User: An exposed leucine, sharing a helix with two tyrosines, marks this site on UPF0292 protein TK1411 from Thermococci. The binder is a nanobody, numbered sequentially along its chain.

Target sequence: MYPENYKRFLELIDKLREFEGALIVEGLRDEVALRNLGVRAEIIRLSRLPLSEVALIASSHKEVMILTDFDKKGEELAKKLLNYLAGYPCSVDIETWKELRKLVRKDIKGVEDLYGLYLRVVSVSDPLLEGIQ

Starting nanobody: QVQLVESGGGLVQAGGSLRLSCAASGRTSSIFIMGWFRQAPGKERDIVAAITIGSGSTYYADSVKGRFTISRDNAKNTVYLQMNSLKPEDTAVYYCNAPYRRQGTRRAAFSWGQGTQVTVSS

Backbone model:
């Protein structure tokens, strides 16, 4: 990740921490990474249930965020989930996933790696990068 | 604001042990993560270990796994780094860092301590 993107990456991680709806991830390692980042939202794992059941459960929340992996398979899952969720009145955030993928796909493949990447960005950051936030 | 003070550095022979402490003060209830970082001469600062507040989940850099242990004492708002089987390559200034929620905003800020020198002689 280029240094000019560190600030935006940190802003997106802050957004994850403040999110309070249902957050859909692929598996347990993704959930662990997000909890380590301080994410408090309800996390629903795709690896446990069919996509249609995941969408139904998530739709009980007013807001739903999709965070699949940043590869082609993750993109296909995100598109399928968006289609299922379109039938429900919940608000769906796919834009956070799109922005994260753009920033991080050269460095990591999935959500499970976000925590390690975050710590590396912090290691080279100074207080002035955070002051605009 | 959050303030951090590191202590416990010093000179130790290879194979020895040290315990570093990081005491947090100020708005400590707003801290999400506390971490140890190190900077060797002429190198960039790098992650060593981190602990997530609440869950207690830990992270270790590959170079220290099995040798270093991070722990916390929530009653004292203090994080420890137990460093065993020290190598000359562990020589660095060790810094504590704590991401925290800034008052009046959803955006996090960072607090760094002053650093504590660890020197491992062969």
């Amino acid at each position: 990740m280029y240094p000019e993107n560190y600030k935006r990456f940190l802003e997106l991680i802050d957004k994850l921490r403040e999110f309070e709806g249902a957050l859909i991830v692929e598996g347990l390692r993704d959930e662990v990474a997000l909890r380590n980042l301080g994410v408090r939202a309800e996390i629903i794992r795709l690896s446990r249930l069919p996509l249609s059941e995941v969408a139904l459960i998530a739709s009980s929340h007013k807001e739903v965020m999709i965070l699949t992996d940043f590869d082609k398979k993750g993109e296909e899952l995100a598109k399928k989930l968006l289609n299922y969720l379109a039938g429900y009145p919940c608000s769906v955030d796919i834009e956070t996933w799109k922005e994260l993928r753009k920033l991080v796909r050269k460095d990591i493949k999935g959500v499970e790696d976000l925590y390690g990447l975050y710590l590396r960005v912090v290691s080279v950051s100074d207080p002035l990068l955070e002051g605009i936030q | 604001q959050v303030q951090l003070v590191e202590s416990g550095g010093g000179l130790v022979q290879a194979g020895g042990s040290l315990r570093l402490s990081c005491a947090a003060s100020g708005r400590t209830s707003s801290i999400f993560i506390m971490g140890w970082f190190r900077q060797a001469p002429g190198k960039e600062r790098d992650i060593v270990a981190a602990i997530t507040i609440g869950s207690g989940s830990t992270y270790y850099a590959d170079s220290v796994k099995g040798r270093f242990t991070i722990s916390r004492d929530n009653a004292k708002n203090t994080v420890y780094l137990q460093m065993n089987s020290l190598k000359p390559e562990d020589t660095a200034v060790y810094y504590c860092n704590a991401p925290y929620r800034r008052q009046g905003t959803r955006r996090a800020a960072f607090s760094w301590g002053q650093g504590t020198q660890v020197t491992v002689s062969s």

How do they meet?

Expert: The nanobody's framework and CDR loops cover the target helix bearing that leucine, Leu119, along with Tyr115, Tyr118 and Val122. CDR2 also reaches the target's Asn36, while CDR1 and CDR3 approach a charged patch formed by Asp14, Arg17, Glu18 and Arg40. Every structure here, and every gain, loss or tie, is estimated by computation rather than measured.

User: What do A50V and S55A do in CDR2?

Expert: The predicted effect is strongly negative. Originally Ala50 rests against the target's Leu119 and Ser55 grazes its Asn36, but this variant cannot be placed reliably on the target. Valine may crowd Leu119, though the two edits cannot be separated.

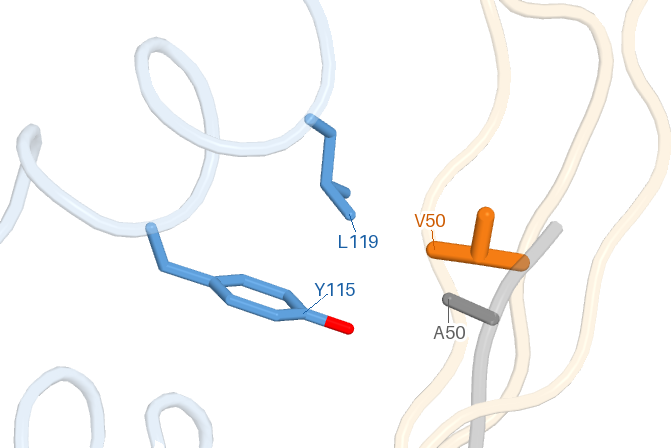
A50V beside the target's Tyr115 and Leu119, with the old side chain gray, the new one orange and target residues blue. Throughout, dashed lines are the polar contacts of just the one model drawn; the discussion ignores those that don't recur across predictions.

User: What about Y59W in CDR2 with R107L in CDR3?

Expert: Predicted affinity decreases sharply. Tyr59 lies across the target's Tyr115, Gly116 and Leu119, whereas the larger tryptophan misses Gly116. Arg107 gives up a hydrogen bond to the target's Ile132 backbone, and its replacement leucine meets Glu11, an acidic partner ill suited to a hydrocarbon. Either edit could be responsible.

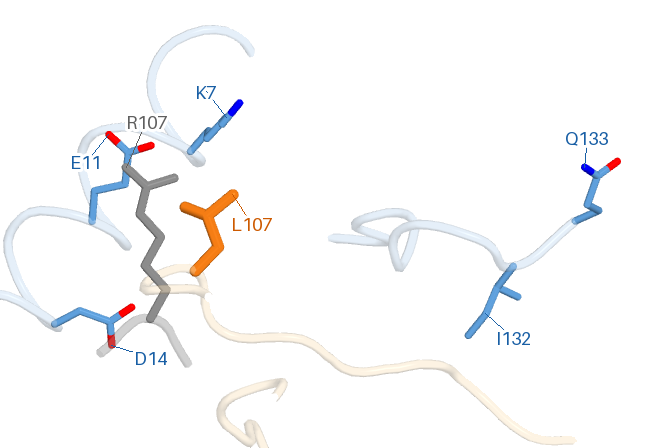
R107L with the target's Lys7, Glu11, Asp14, Ile132 and Gln133.

User: And R107S alone?

Expert: It scores below the starting design. Serine hydrogen bonds to the target's backbone at Gly131 instead of Ile132. Elsewhere, the binder's Arg106 leaves Glu18 and its Tyr59 leaves Gly116, so the cost may lie in how the surroundings settle.

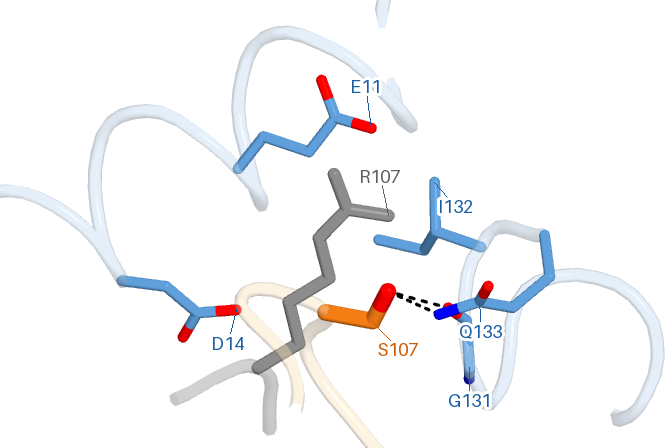
R107S with the target's Glu11, Asp14, Gly131, Ile132 and Gln133.

User: How does the combination of I33Y, N97L and R107Y fare?

Expert: Predicted binding is much weaker. Before the edits, Ile33 in CDR1 touches the target's Tyr118, Asn97 in CDR3 skims Val122, and Arg107 bonds to Ile132. Afterward there is no trustworthy binding arrangement, so contacts cannot show which edit does the damage.

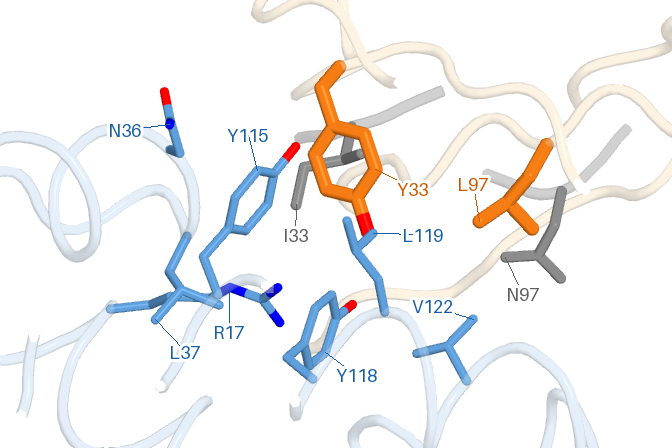
I33Y and N97L near the target's Arg17, Asn36, Tyr115, Tyr118, Leu119 and Val122.

User: What happens with F32D in CDR1?

Expert: Predicted affinity decreases. Phe32 leans on the target's Arg17, and aspartate keeps that contact while adding a salt bridge to Arg40. However, the binder's Tyr59 loses Gly116 and its Trp112 loses Ser123. An exposed salt bridge competes with water and may be worth less than a broad ring against arginine.

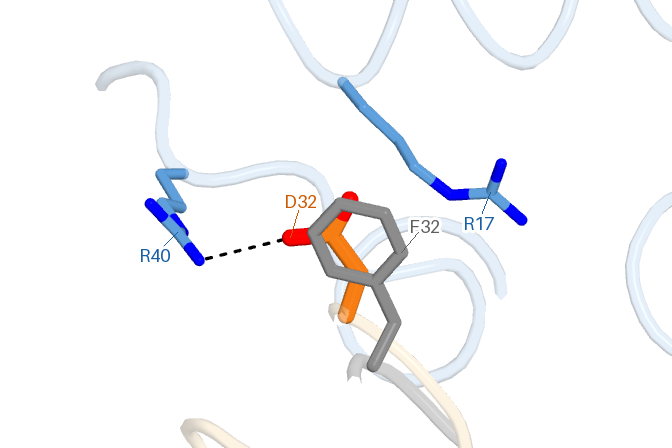
F32D with the target's Arg17 and Arg40.

User: What does I33Y do by itself?

Expert: Its predicted effect is negative. Tyrosine extends the contact from the target's Tyr118 to Tyr115 and Leu119 as well. But the binder's Thr52 loses its hydrogen bond to the Asn36 backbone, Phe37 shifts from Val122 to Leu119, and Phe110 leaves Leu10. The added reach seems not to repay the disturbance.

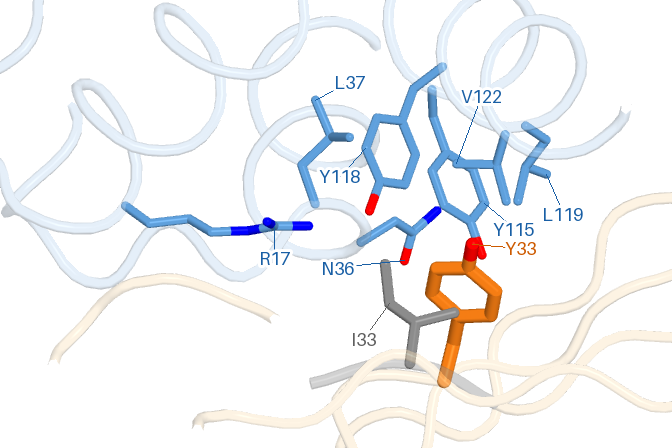
I33Y among the target's Arg17, Asn36, Leu37, Tyr115, Tyr118, Leu119 and Val122.

User: And Y59H?

Expert: This variant scores below the starting design. Histidine retains the target's Tyr115 and Leu119 but misses Gly116. Glycine has no side chain, leaving a flat stretch of helix that tyrosine probably covers better than the smaller, more polar ring.

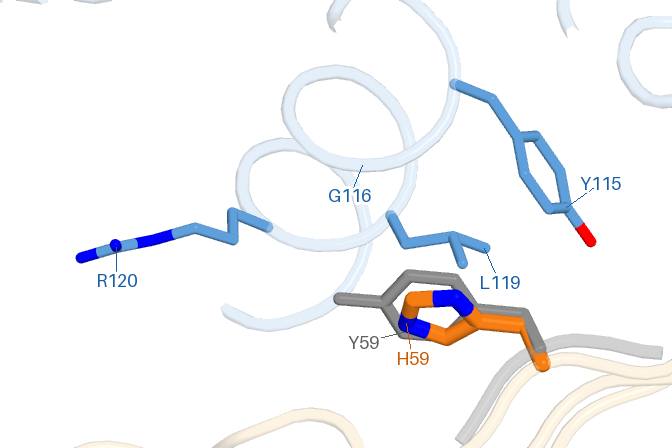
Y59H with the target's Tyr115, Gly116, Leu119 and Arg120.

User: How about I33F?

Expert: Predicted affinity increases, and this variant becomes the current lead. Where isoleucine meets the target's Tyr118, phenylalanine spans Tyr115, Tyr118 and Leu119. As with tyrosine, the binder's Thr52 loses its bond to the Asn36 backbone, but Phe37 and Phe110 keep their contacts. Since the rings differ only by a hydroxyl, that polar group is probably awkward to accommodate here.

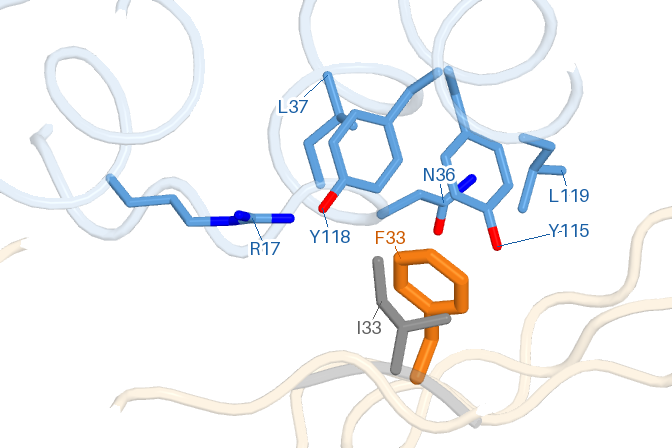
I33F among the target's Arg17, Asn36, Leu37, Tyr115, Tyr118 and Leu119.

User: What does F33A do to the current lead?

Expert: The predicted effect is large and negative. Alanine merely brushes the target's Asn36 and Tyr115, giving up the ring's hold on Tyr118 and Leu119. The binder's Arg101 also loses its salt bridge to Glu18. A methyl group probably leaves too much of this hydrophobic space empty.

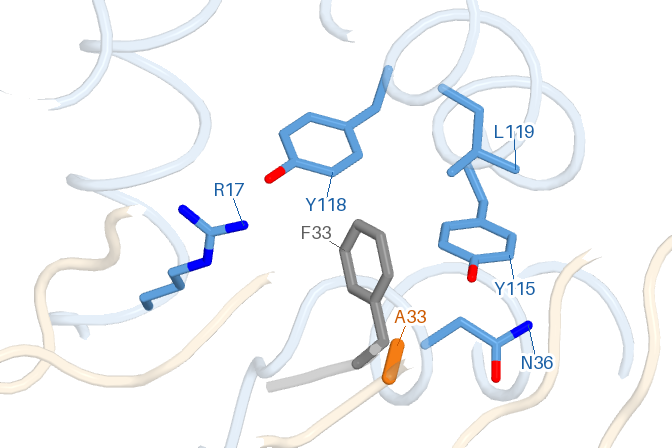
F33A with the target's Arg17, Asn36, Tyr115, Tyr118 and Leu119.

User: And R101F in CDR3?

Expert: Predicted binding is stronger, so R101F joins Phe33 in the current lead. Arg101 pairs with the target's Glu18 but also sits near the like-charged Arg40. Phenylalanine gives up both and settles against Arg17, while the binder's Arg106 gains hydrogen bonds to the backbones of Arg17 and Gly38. Reduced repulsion and a better seated loop may together outweigh the lost salt bridge.

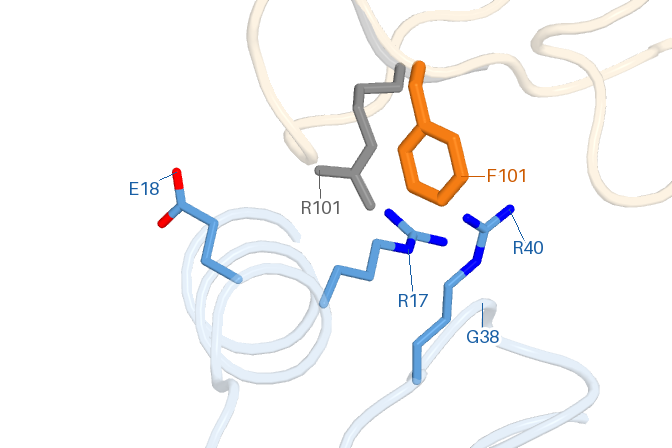
R101F with the target's Arg17, Glu18, Gly38 and Arg40.

User: What comes of R107S, A109S and F110H, all in CDR3?

Expert: Together they score above the current lead, and all are carried forward. Arg107 by now lies against the target's Asp14 and Glu18, and serine stays by Asp14 while hydrogen bonding to Glu18. Ala109 grazes Glu130, whereas Ser109 has no lasting contact. Replacing Phe110 with histidine keeps Val122 and trades Ser125 and Glu130 for a hydrogen bond to Tyr118.

The binder's Asp46 also gains a salt bridge to Arg120, though Arg106 loses its bonds to the Arg17 and Gly38 backbones. No single edit can be credited. R107S alone scores below the starting design, so its effect may depend on its neighbors.

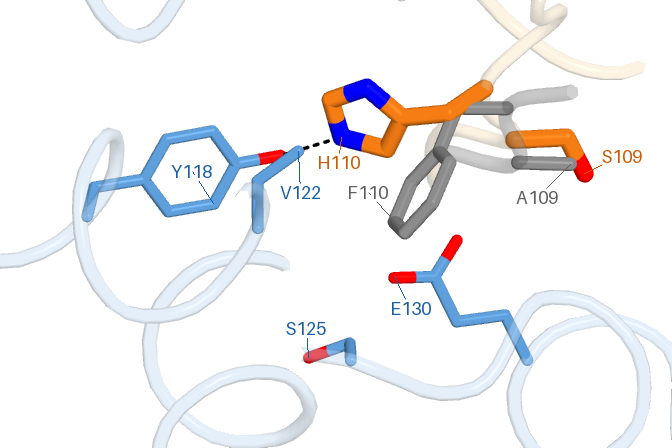
F110H and A109S with the target's Tyr118, Val122, Ser125 and Glu130.

User: What about F33I with P99T in CDR3?

Expert: The predicted effect is positive, and the current lead takes both edits. Restoring isoleucine shrinks position 33's contact to the target's Tyr115. Pro99 has no stable contact by this stage, and threonine only skims Arg17 and Tyr118. Meanwhile the binder's Arg106 regains its bonds to the Arg17 and Gly38 backbones, and Ser57 replaces Thr52 in bonding to Asn36. Removing proline's constraint might let CDR3 settle, but neither edit is isolated here.

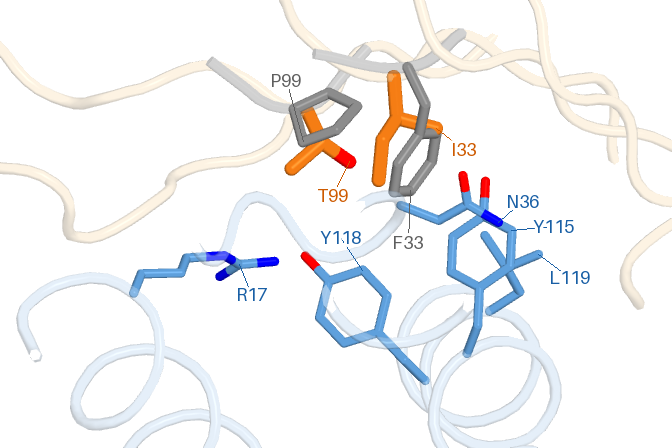
F33I and P99T with the target's Arg17, Asn36, Tyr115, Tyr118 and Leu119.

User: How do Y59T, T99E and F101E fare together?

Expert: Predicted affinity decreases steeply. The edits remove Tyr59's cover over the target's Tyr115, Gly116 and Leu119, and put acids where Thr99 and Phe101 lightly touch Arg17. No dependable pose emerges. Losing the tyrosine ring or bringing negative charge near Glu18 could contribute, but these are guesses.

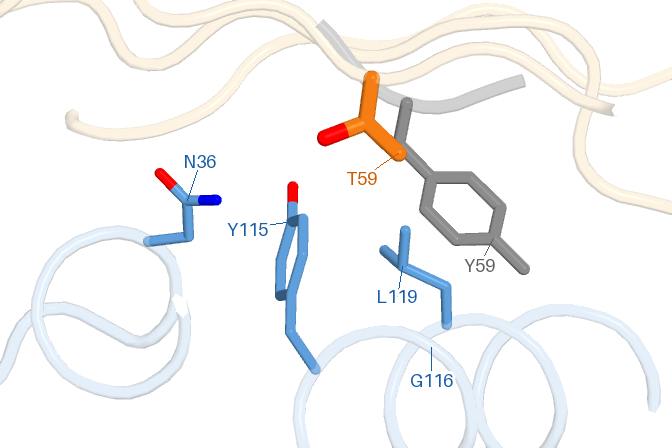
Y59T with the target's Asn36, Tyr115, Gly116 and Leu119.

User: And I33L, A50G and R106Y?

Expert: Predicted binding is weaker. Leucine keeps isoleucine's contact with the target's Tyr115, but glycine loses alanine's contact with Leu119. Tyr106 stays against Arg17, Glu18 and Arg40 and removes a like-charge pairing, yet lacks arginine's hydrogen bonds to the Arg17 and Gly38 backbones. Those losses plausibly matter, though their shares are unknown.

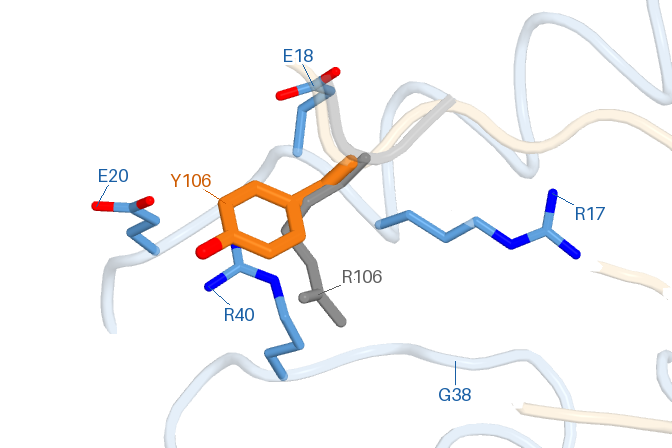
R106Y with the target's Arg17, Glu18, Glu20, Gly38 and Arg40.

User: What does T99M do?

Expert: It scores below the current lead. Threonine only skims the target's Arg17 and Tyr118, while methionine reaches Tyr118, Leu119 and Val122, and the binder's Thr52 regains a hydrogen bond to Asn36. The contacts do not explain the decline, though confining a long, flexible side chain can carry a cost.

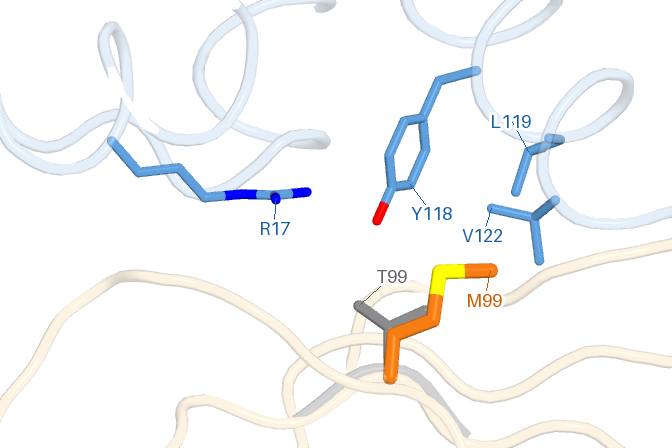
T99M with the target's Arg17, Tyr118, Leu119 and Val122.

User: And A50I?

Expert: The predicted effect is negative. Isoleucine touches the target's Leu119 just as alanine does, and the binder's Ile47 gains contact with Arg120 while Ser107 bonds to Glu18. No lost contact accounts for the result, but a branched side chain may crowd a space that a methyl already fills.

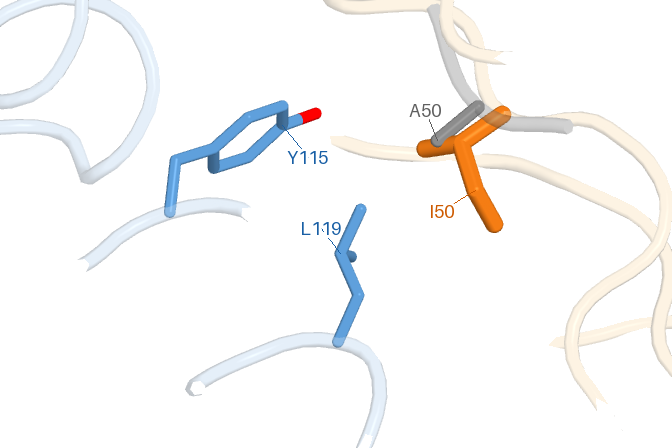
A50I with the target's Tyr115 and Leu119.

User: Which design comes out best overall?

Expert: The one carrying P99T, R101F, R107S, A109S and F110H, with position 33 back at isoleucine. It scores far above the start, and its interface is predicted with confidence.

Final nanobody: QVQLVESGGGLVQAGGSLRLSCAASGRTSSIFIMGWFRQAPGKERDIVAAITIGSGSTYYADSVKGRFTISRDNAKNTVYLQMNSLKPEDTAVYYCNATYFRQGTRSASHSWGQGTQVTVSS

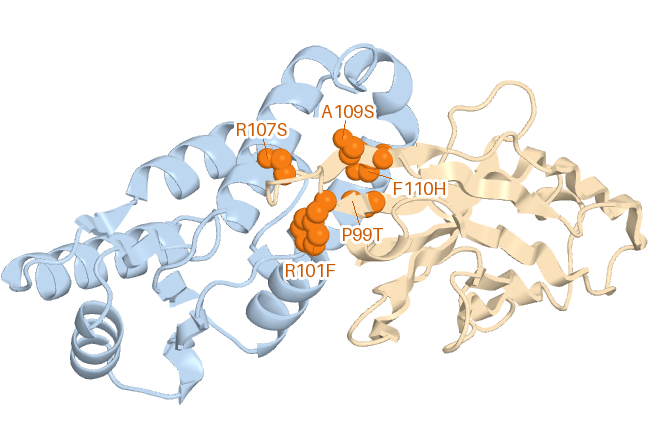
The whole final complex, with the target pale blue, the binder pale orange and side chains that differ from the start as orange spheres.

User: What does this target want from a binder?

Expert: The predictions favor closely fitted hydrophobic cover over its helix from Tyr115 to Val124. On the binder, that means tyrosine at 59 across Gly116, a small alanine at 50 against Leu119, and isoleucine or phenylalanine at 33, depending on the accompanying CDR3. The framework's Phe37, Ile47 and Trp112 complete that cover, and Arg45 hydrogen bonds to the target's Ser123, although no variant tests these positions.

Near the target's Arg17, the predictions favor aromatic rings at binder positions 32 and 101. The best design also uses Arg106 to bond to the target's backbone, Ser107 beside Asp14 and Glu18, and His110 to bond to Tyr118, though their individual worth is uncertain.

The edits to avoid are added bulk at 50, alanine or tyrosine at 33, histidine at 59, methionine at 99 and aspartate at 32. Extra contacts or a new salt bridge do not by themselves mean stronger predicted binding here.